The target is a HicA family addiction module toxin from Massilia.

Target sequence: MPRRRVDVEKGLLKKGFRRREGDHHYYNYFNTQGKKTAVFTKTSHSHTEISASVISLMAKQCKLSRQTFDMLVDCPLSQQEYETLLILGGHVSPVTPGE

Starting nanobody, numbered sequentially along the chain: QVQLVESGGGLVQAGGSLRLSCAASGFTLDTSLLYWYRQAPGKEREWVAAIWHDDVNTRYADSVKGRFTISRDNAKNTVYLQMNSLKPEDTAVYYCNVLHLDASGIADTYWGQGTQVTVSA

Predicted complex (target, then binder):
């Protein structure tokens, strides 16, 4: 099922992703300590909706199934919970307080 | 094969208590995030409680804080929702929801069938 691009983008921005401009809108995940991680996804400049297939690709880039990605975008999956999944999955290093 | 089975629902008078169980098979819960949701007739499904893989970090919806407690027993591969001081507005189908990492580290989501809780005045 396609979704409005702005809704997906707003959801990512609430969950620790930060936008960077290039040939696409890039969204890099920054951990709960503000450190940039290797996890990122992107959206196009030109479309108001994101197709179901593109959302599935974005979800995989975020290390999530499509259904779990929708939980990230829409709640209740919080940034801290998402970060825990990334750490347990081996995609992000554990956060060390005060570093 | 992944399965989640809820149990423990029923009819209870206001002020009463129930304990719901969600038993998992086909995977282990020790690396999973678990949620309870509920859906009252004619309403959208709403989040109730969450427990992290470490059993220490829990979160609750404001409407249930102080009354409901989520816990897990990894040896039994089961999650519990202890519901105390029940009110008629807690009447709903309660669903167990699990986020689990596959072999590639991708988080996937699974739902149980739901268990009915009815709280009479």
């Amino acid at each position: 099922m396609p979704r409005r691009r702005v809704d997906v983008e707003k959801g990512l921005l609430k969950k620790g992703f930060r936008r960077r401009e290039g040939d696409h809108h890039y969204y890099n995940y920054f951990n709960t300590q503000g450190k940039k991680t290797a996890v990122f996804t992107k959206t196009s400049h030109s479309h108001t909706e994101i197709s179901a297939s593109v959302i599935s690709l974005m979800a995989k880039q975020c290390k999530l199934s499509r259904q779990t990605f929708d939980m990230l975008v829409d709640c209740p999956l919080s940034q801290q919970e998402y970060e825990t999944l990334l750490i347990l999955g081996g995609h992000v290093s554990p956060v060390t307080p005060g570093e | 094969q992944v399965q989640l089975v809820e149990s423990g629902g029923g009819l209870v008078q206001a002020g009463g208590s129930l304990r719901l169980s969600c038993a998992a098979s086909g995977f282990t819960l020790d690396t999973s995030l678990l949620y309870w949701y509920r859906q009252a007739p004619g309403k959208e499904r709403e989040w109730v409680a969450a427990i992290w893989h470490d059993d220490v970090n829990t979160r609750y919806a404001d409407s249930v804080k102080g009354r409901f407690t989520i816990s897990r027993d990894n040896a039994k591969n089961t999650v519990y929702l202890q519901m105390n001081s029940l009110k008629p507005e807690d009447t709903a189908v309660y669903y167990c929801n699990v986020l689990h990492l596959d072999a590639s580290g991708i988080a996937d989501t699974y739902w149980g069938q739901g268990t009915q809780v009815t709280v009479s005045a």

All structures and binding outcomes here are computed predictions, not measurements.

The first trial is Asp108Asn in CDR3, and the bottom line is improved predicted binding. The aspartate hydrogen-bonds to and rests against target Ser65, whereas the asparagine only grazes Ser65 and Thr68. Binder His53 also loses touch with target Thr84. These losses do not explain the gain, though shedding a negative charge may help. Asn108 is carried forward.

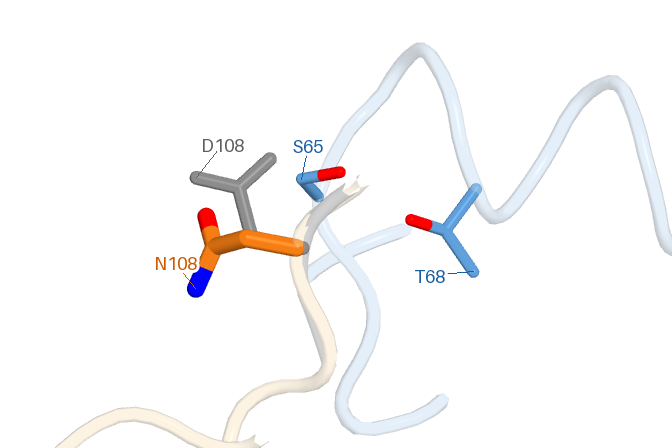
Asp108Asn beside target Ser65 and Thr68, with the old side chain gray, the new one orange and target residues blue. The close-ups each come from a single predicted structure, whose polar contacts are dashed; the discussion ignores those that don't recur across predictions.

With Leu99Met/Leu101Ile/Gly105Ile, all in CDR3, the binder likely ranks below the running best. Met99 keeps the leucine's contacts with target Thr68, Met71 and Leu77 and adds Leu85. Ile101 stays on Leu88 but trades Gly89 for Leu85, while Ile105 keeps the backbone hydrogen bond to target His91 and packs against it too. Binder Thr109 gains target Met71 as Tyr35 loses it. The extra packing does not pay, and no single replacement can be blamed.

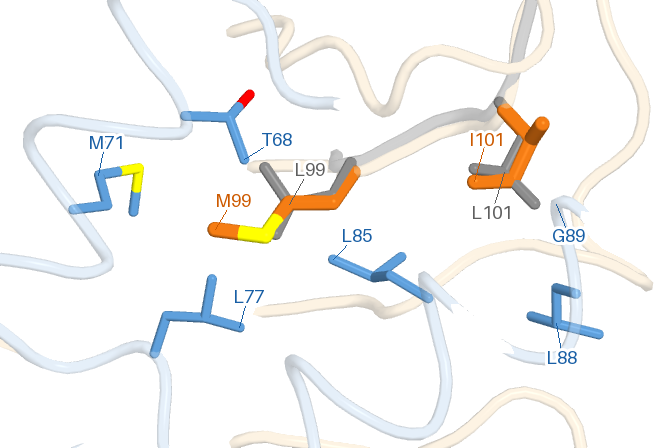
Leu99Met and Leu101Ile with target Thr68, Met71, Leu77, Leu85, Leu88 and Gly89.

In this model, Leu101Arg appears to leave the binder much worse at binding the target. The CDR3 leucine lies against Leu88 and Gly89 on a target helix, and with arginine there is no reliable placement of the binder. A long, charged side chain probably suits this nonpolar patch badly.

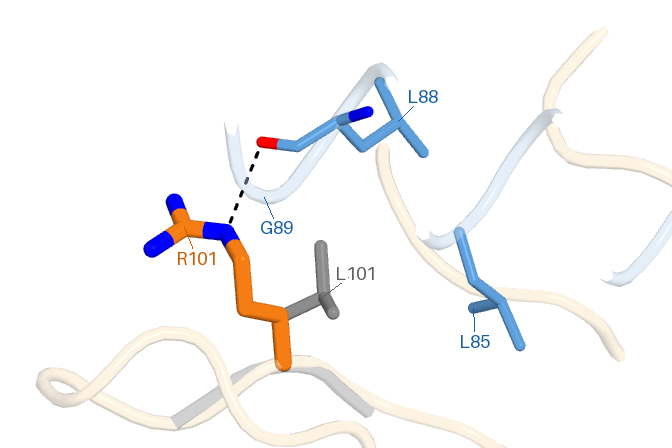
Leu101Arg with target Leu85, Leu88 and Gly89.

Assessed next is Tyr35Ser in CDR1, and the binder is predicted to underperform the running best. The tyrosine packs against target Met71, Pro76 and Glu81 and hydrogen-bonds to that glutamate, while serine makes no lasting contact. Binder Leu33 also loses target Leu85, and Trp52 its hydrogen bond to Glu81. Serine keeps a hydroxyl but presumably lacks the reach to use it, or the bulk to fill the space.

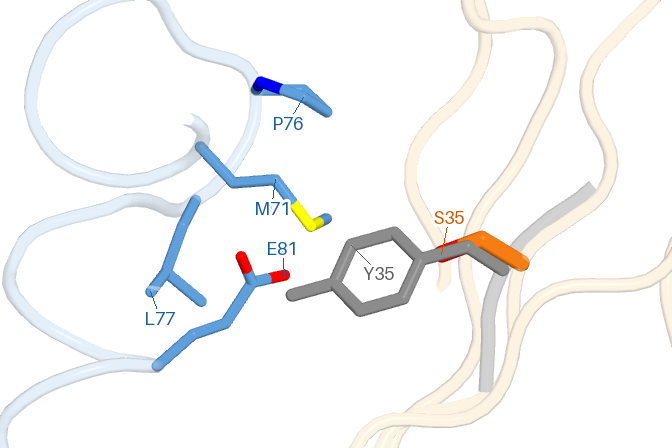
Tyr35Ser with target Met71, Pro76, Leu77 and Glu81.

Predicted engagement of the target by the Arg59Gln variant falls sharply. This CDR2 arginine forms a salt bridge with target Glu81 and a hydrogen bond to the backbone of Pro76. Glutamine is shorter and neutral, so it cannot reproduce the charge pair, which may be why no dependable pose emerges.

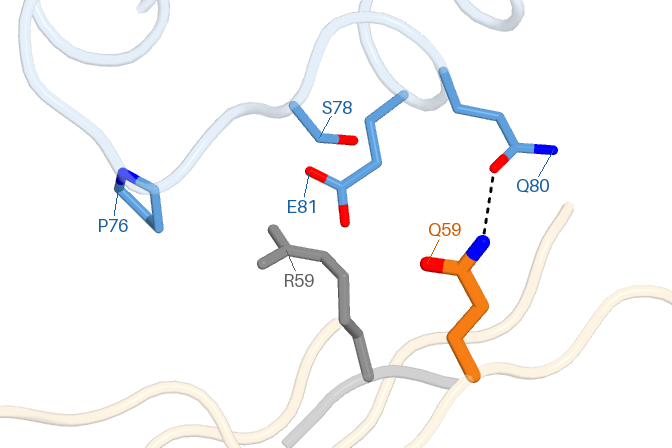
Arg59Gln with target Pro76, Ser78, Gln80 and Glu81.

The bottom line on His53Trp, in CDR2, is poorer predicted binding. Histidine packs against target Leu88, which the larger tryptophan only brushes. Binder Leu33 and Leu101 also lose target Leu85 and Gly89, respectively, suggesting that the bulky ring disturbs the fit along this helix.

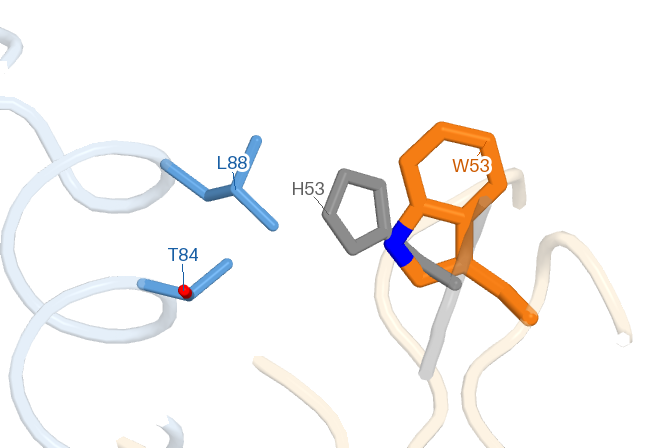
His53Trp with target Thr84 and Leu88.

With Thr31Arg/Trp52Ser, the binder likely ranks above the running best. In CDR1, Thr31 hardly reaches target Leu88, but arginine lies against it and hydrogen-bonds to its backbone. In CDR2, serine gives up the tryptophan's packing against target Gln80 and Glu81 and its hydrogen bond to Glu81, while neighboring His53 regains target Thr84. The arginine is a plausible source of the gain, although neither replacement is tested alone. Both are carried forward.

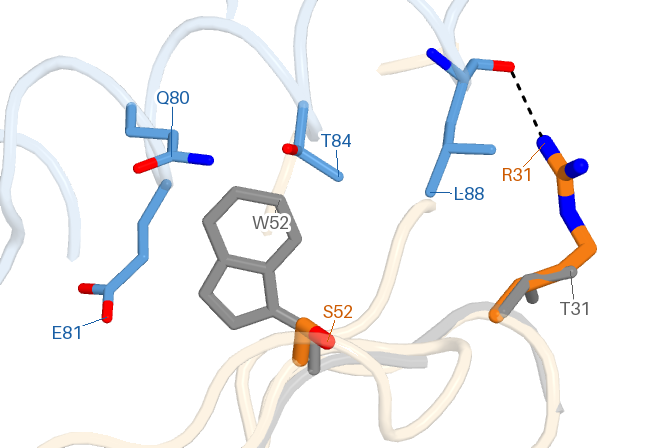
Trp52Ser and Thr31Arg with target Gln80, Glu81, Thr84 and Leu88.

In this model, Ser104Pro/Ala107Ser/Asn108Tyr appears to leave the binder far worse at binding, with no trustworthy pose. Within CDR3, Ser104 and Asn108 only skim the target. Ala107, however, pairs its backbone with that of target Lys63 and Ser65, hydrogen-bonds through its backbone to Thr68, and packs against Leu85. A polar group there, or a loop reshaped by proline or tyrosine, could upset this arrangement.

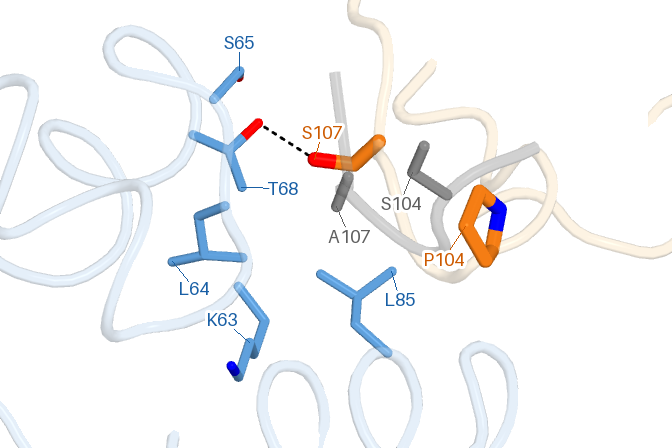
Ala107Ser and Ser104Pro with target Lys63, Leu64, Ser65, Thr68 and Leu85.

With Thr109Ser assessed in CDR3, the binder is predicted to perform like the running best, which stays in place. Both residues pack against target Gln67 and hydrogen-bond to Thr68, the serine through its backbone. The threonine methyl seems dispensable.

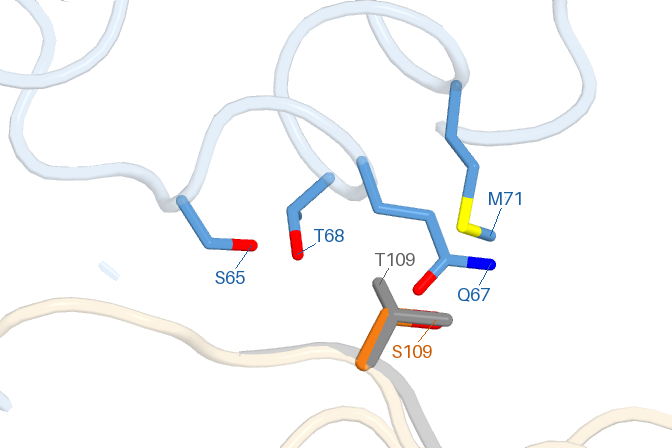
Thr109Ser with target Ser65, Gln67, Thr68 and Met71.

Modelled engagement by the Ile106Gln variant wanes markedly. The CDR3 isoleucine packs against Lys63 and Leu64 in a target loop, and glutamine keeps these contacts and adds Ser65, so lost contact is not the explanation. Perhaps the leucine and the aliphatic stem of the lysine favor a branched hydrocarbon over a polar amide.

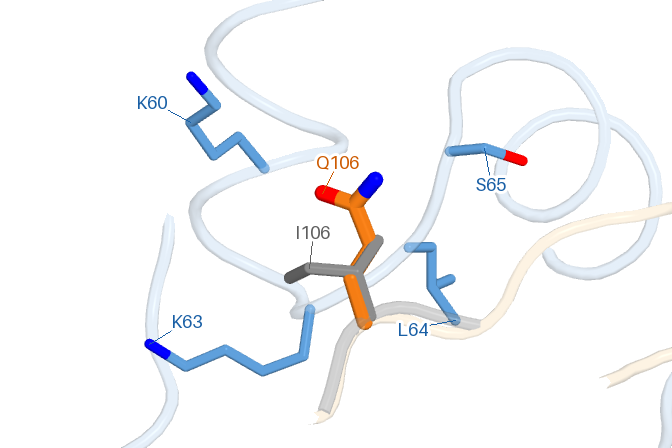
Ile106Gln with target Lys60, Lys63, Leu64 and Ser65.

For Ser52Tyr/His100Lys/Leu101Pro, the bottom line is improved predicted binding. Where serine made no lasting contact, Tyr52 packs against target Gln80, Glu81 and Thr84 and hydrogen-bonds to Glu81. In CDR3, neither histidine nor lysine at 100 engages the target steadily. Pro101 keeps target Leu88 and Gly89 but releases Leu85, which binder Leu99 picks up in exchange for Thr68. The restored aromatic ring may help, as may a stiffer loop, but the effects cannot be separated. All three are carried forward.

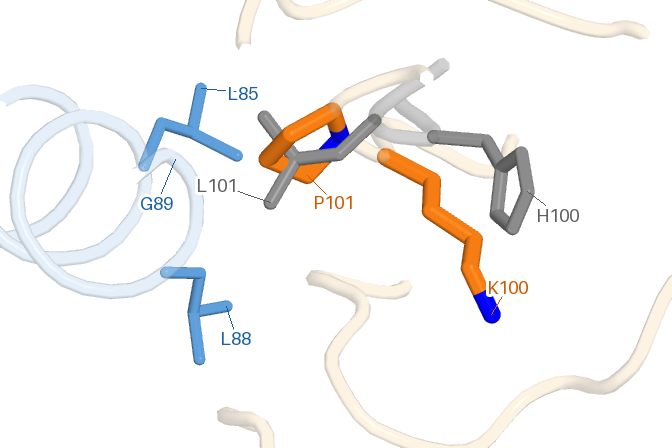
Leu101Pro and His100Lys with target Leu85, Leu88 and Gly89.

With His53Gly, the binder likely ranks alongside the running best, and the histidine stays. Glycine loses the packing against target Thr84 and Leu88, and binder Tyr52 loses its hydrogen bond to Glu81. Set against the tryptophan result, this suggests that position 53 tolerates an empty space better than excess bulk.

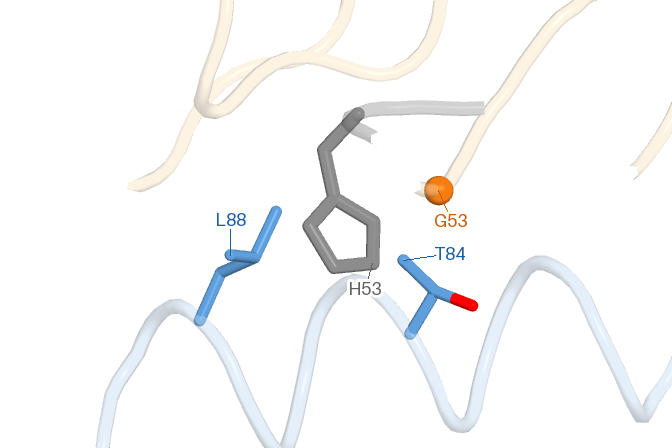
His53Gly with target Thr84 and Leu88.

In this model, Tyr52Arg/Ser104Leu/Ile106Phe appears to leave the binder worse at binding. Of the tyrosine's contacts, Arg52 retains only the packing against target Glu81, and it forms no salt bridge. Leu104, like serine, just grazes target His91, and Phe106 keeps Lys63 but exchanges Leu64 for Lys60. Binder Leu33, Leu99 and Pro101 each gain some packing, while Tyr35 loses target Met71. The changes at 52 and 106 are both plausible causes.

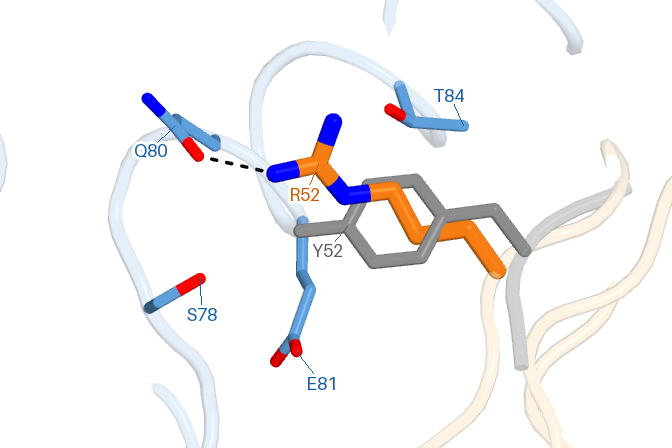
Tyr52Arg with target Ser78, Gln80, Glu81 and Thr84.

When Thr109Ala is assessed, the binder is expected to perform like the running best, so threonine is retained. Alanine still packs against target Gln67 but loses the hydrogen bond to Thr68. Binder Leu99 regains Thr68, while Tyr35 and Tyr52 lose target Met71 and Thr84, respectively. The hydroxyl at 109 apparently contributes little.

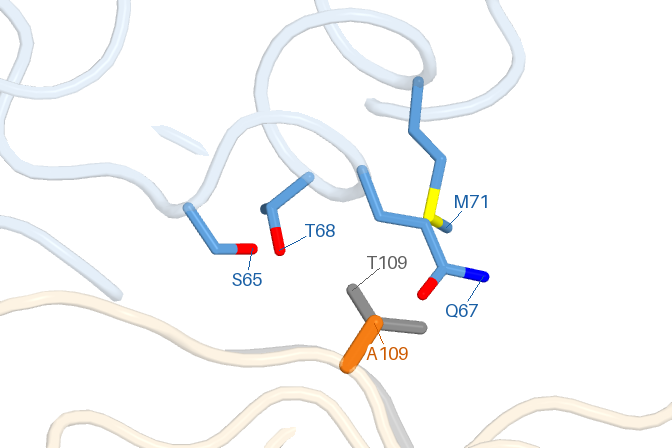
Thr109Ala with target Ser65, Gln67, Thr68 and Met71.

Predicted engagement by the Leu33Gly/Asn97Lys/Ala107Pro variant drops steeply, and the binder cannot be placed with confidence. Glycine removes the CDR1 side chain that packs against target Glu81 and Leu85. Lysine brings a charge where CDR3 Asn97 lightly touches target Met71. Proline lacks the amide hydrogen that Ala107 can offer in its backbone pairing with the target loop. Any of these could be responsible.

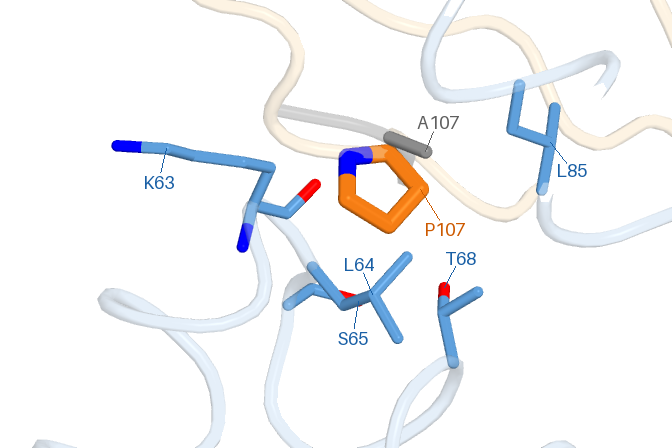
Ala107Pro, with the variant laid onto the earlier design's pose, beside target Lys63, Leu64, Ser65, Thr68 and Leu85.

The bottom line on Leu33Val/Asp54Glu is essentially unaffected predicted binding, and neither is kept. Valine preserves the packing against target Glu81 and Leu85 and adds Thr84, while neither acid at CDR2 position 54 makes steady contact. Binder Tyr35 gains target Leu77, Tyr52 and His53 lose Thr84, and Tyr52 loses its hydrogen bond to Glu81. A smaller aliphatic residue seems adequate at 33.

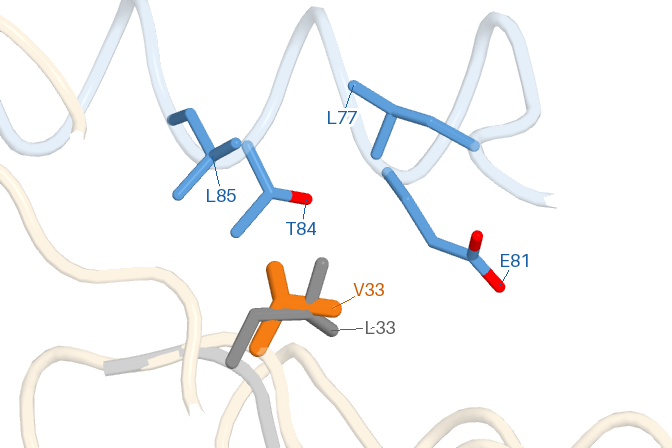
Leu33Val with target Leu77, Glu81, Thr84 and Leu85.

The best design overall carries Thr31Arg/Trp52Tyr/His100Lys/Leu101Pro/Asp108Asn. It is predicted to bind far better than the starting nanobody, and its interface is modelled with confidence.

Final sequence: QVQLVESGGGLVQAGGSLRLSCAASGFTLDRSLLYWYRQAPGKEREWVAAIYHDDVNTRYADSVKGRFTISRDNAKNTVYLQMNSLKPEDTAVYYCNVLKPDASGIANTYWGQGTQVTVSA

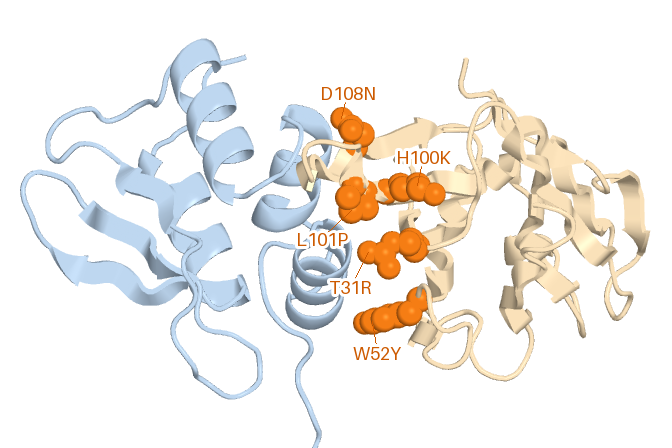
The whole final complex, with the target pale blue, the binder pale orange and side chains that differ from the start as orange spheres.

Around target Glu81 and Pro76, the predictions favor binder Arg59 for its salt bridge and Tyr35 for its ring and hydroxyl, with framework Tyr37 and Trp47 also lying against the proline. Tyrosine at 52 fits well, though an improved design also carries serine there. Along target Leu85, Leu88 and Gly89, they favor compact nonpolar side chains, leucine or valine at 33 and leucine or proline at 101, with Leu99 spanning to target Met71 and Arg31 reaching the backbone of Leu88. At the target loop from Lys63 to Ser65, they favor Ile106, an Ala107 with its backbone free to pair, and neutral asparagine over aspartate at 108.

Position 109 accepts threonine, serine or alanine, and 53 can do without a side chain. The replacements to avoid on these predictions are arginine at 101, glutamine at 59 or 106, serine at 35 and tryptophan at 53. Changes to Ala107 also call for caution, although they are tried only alongside other replacements.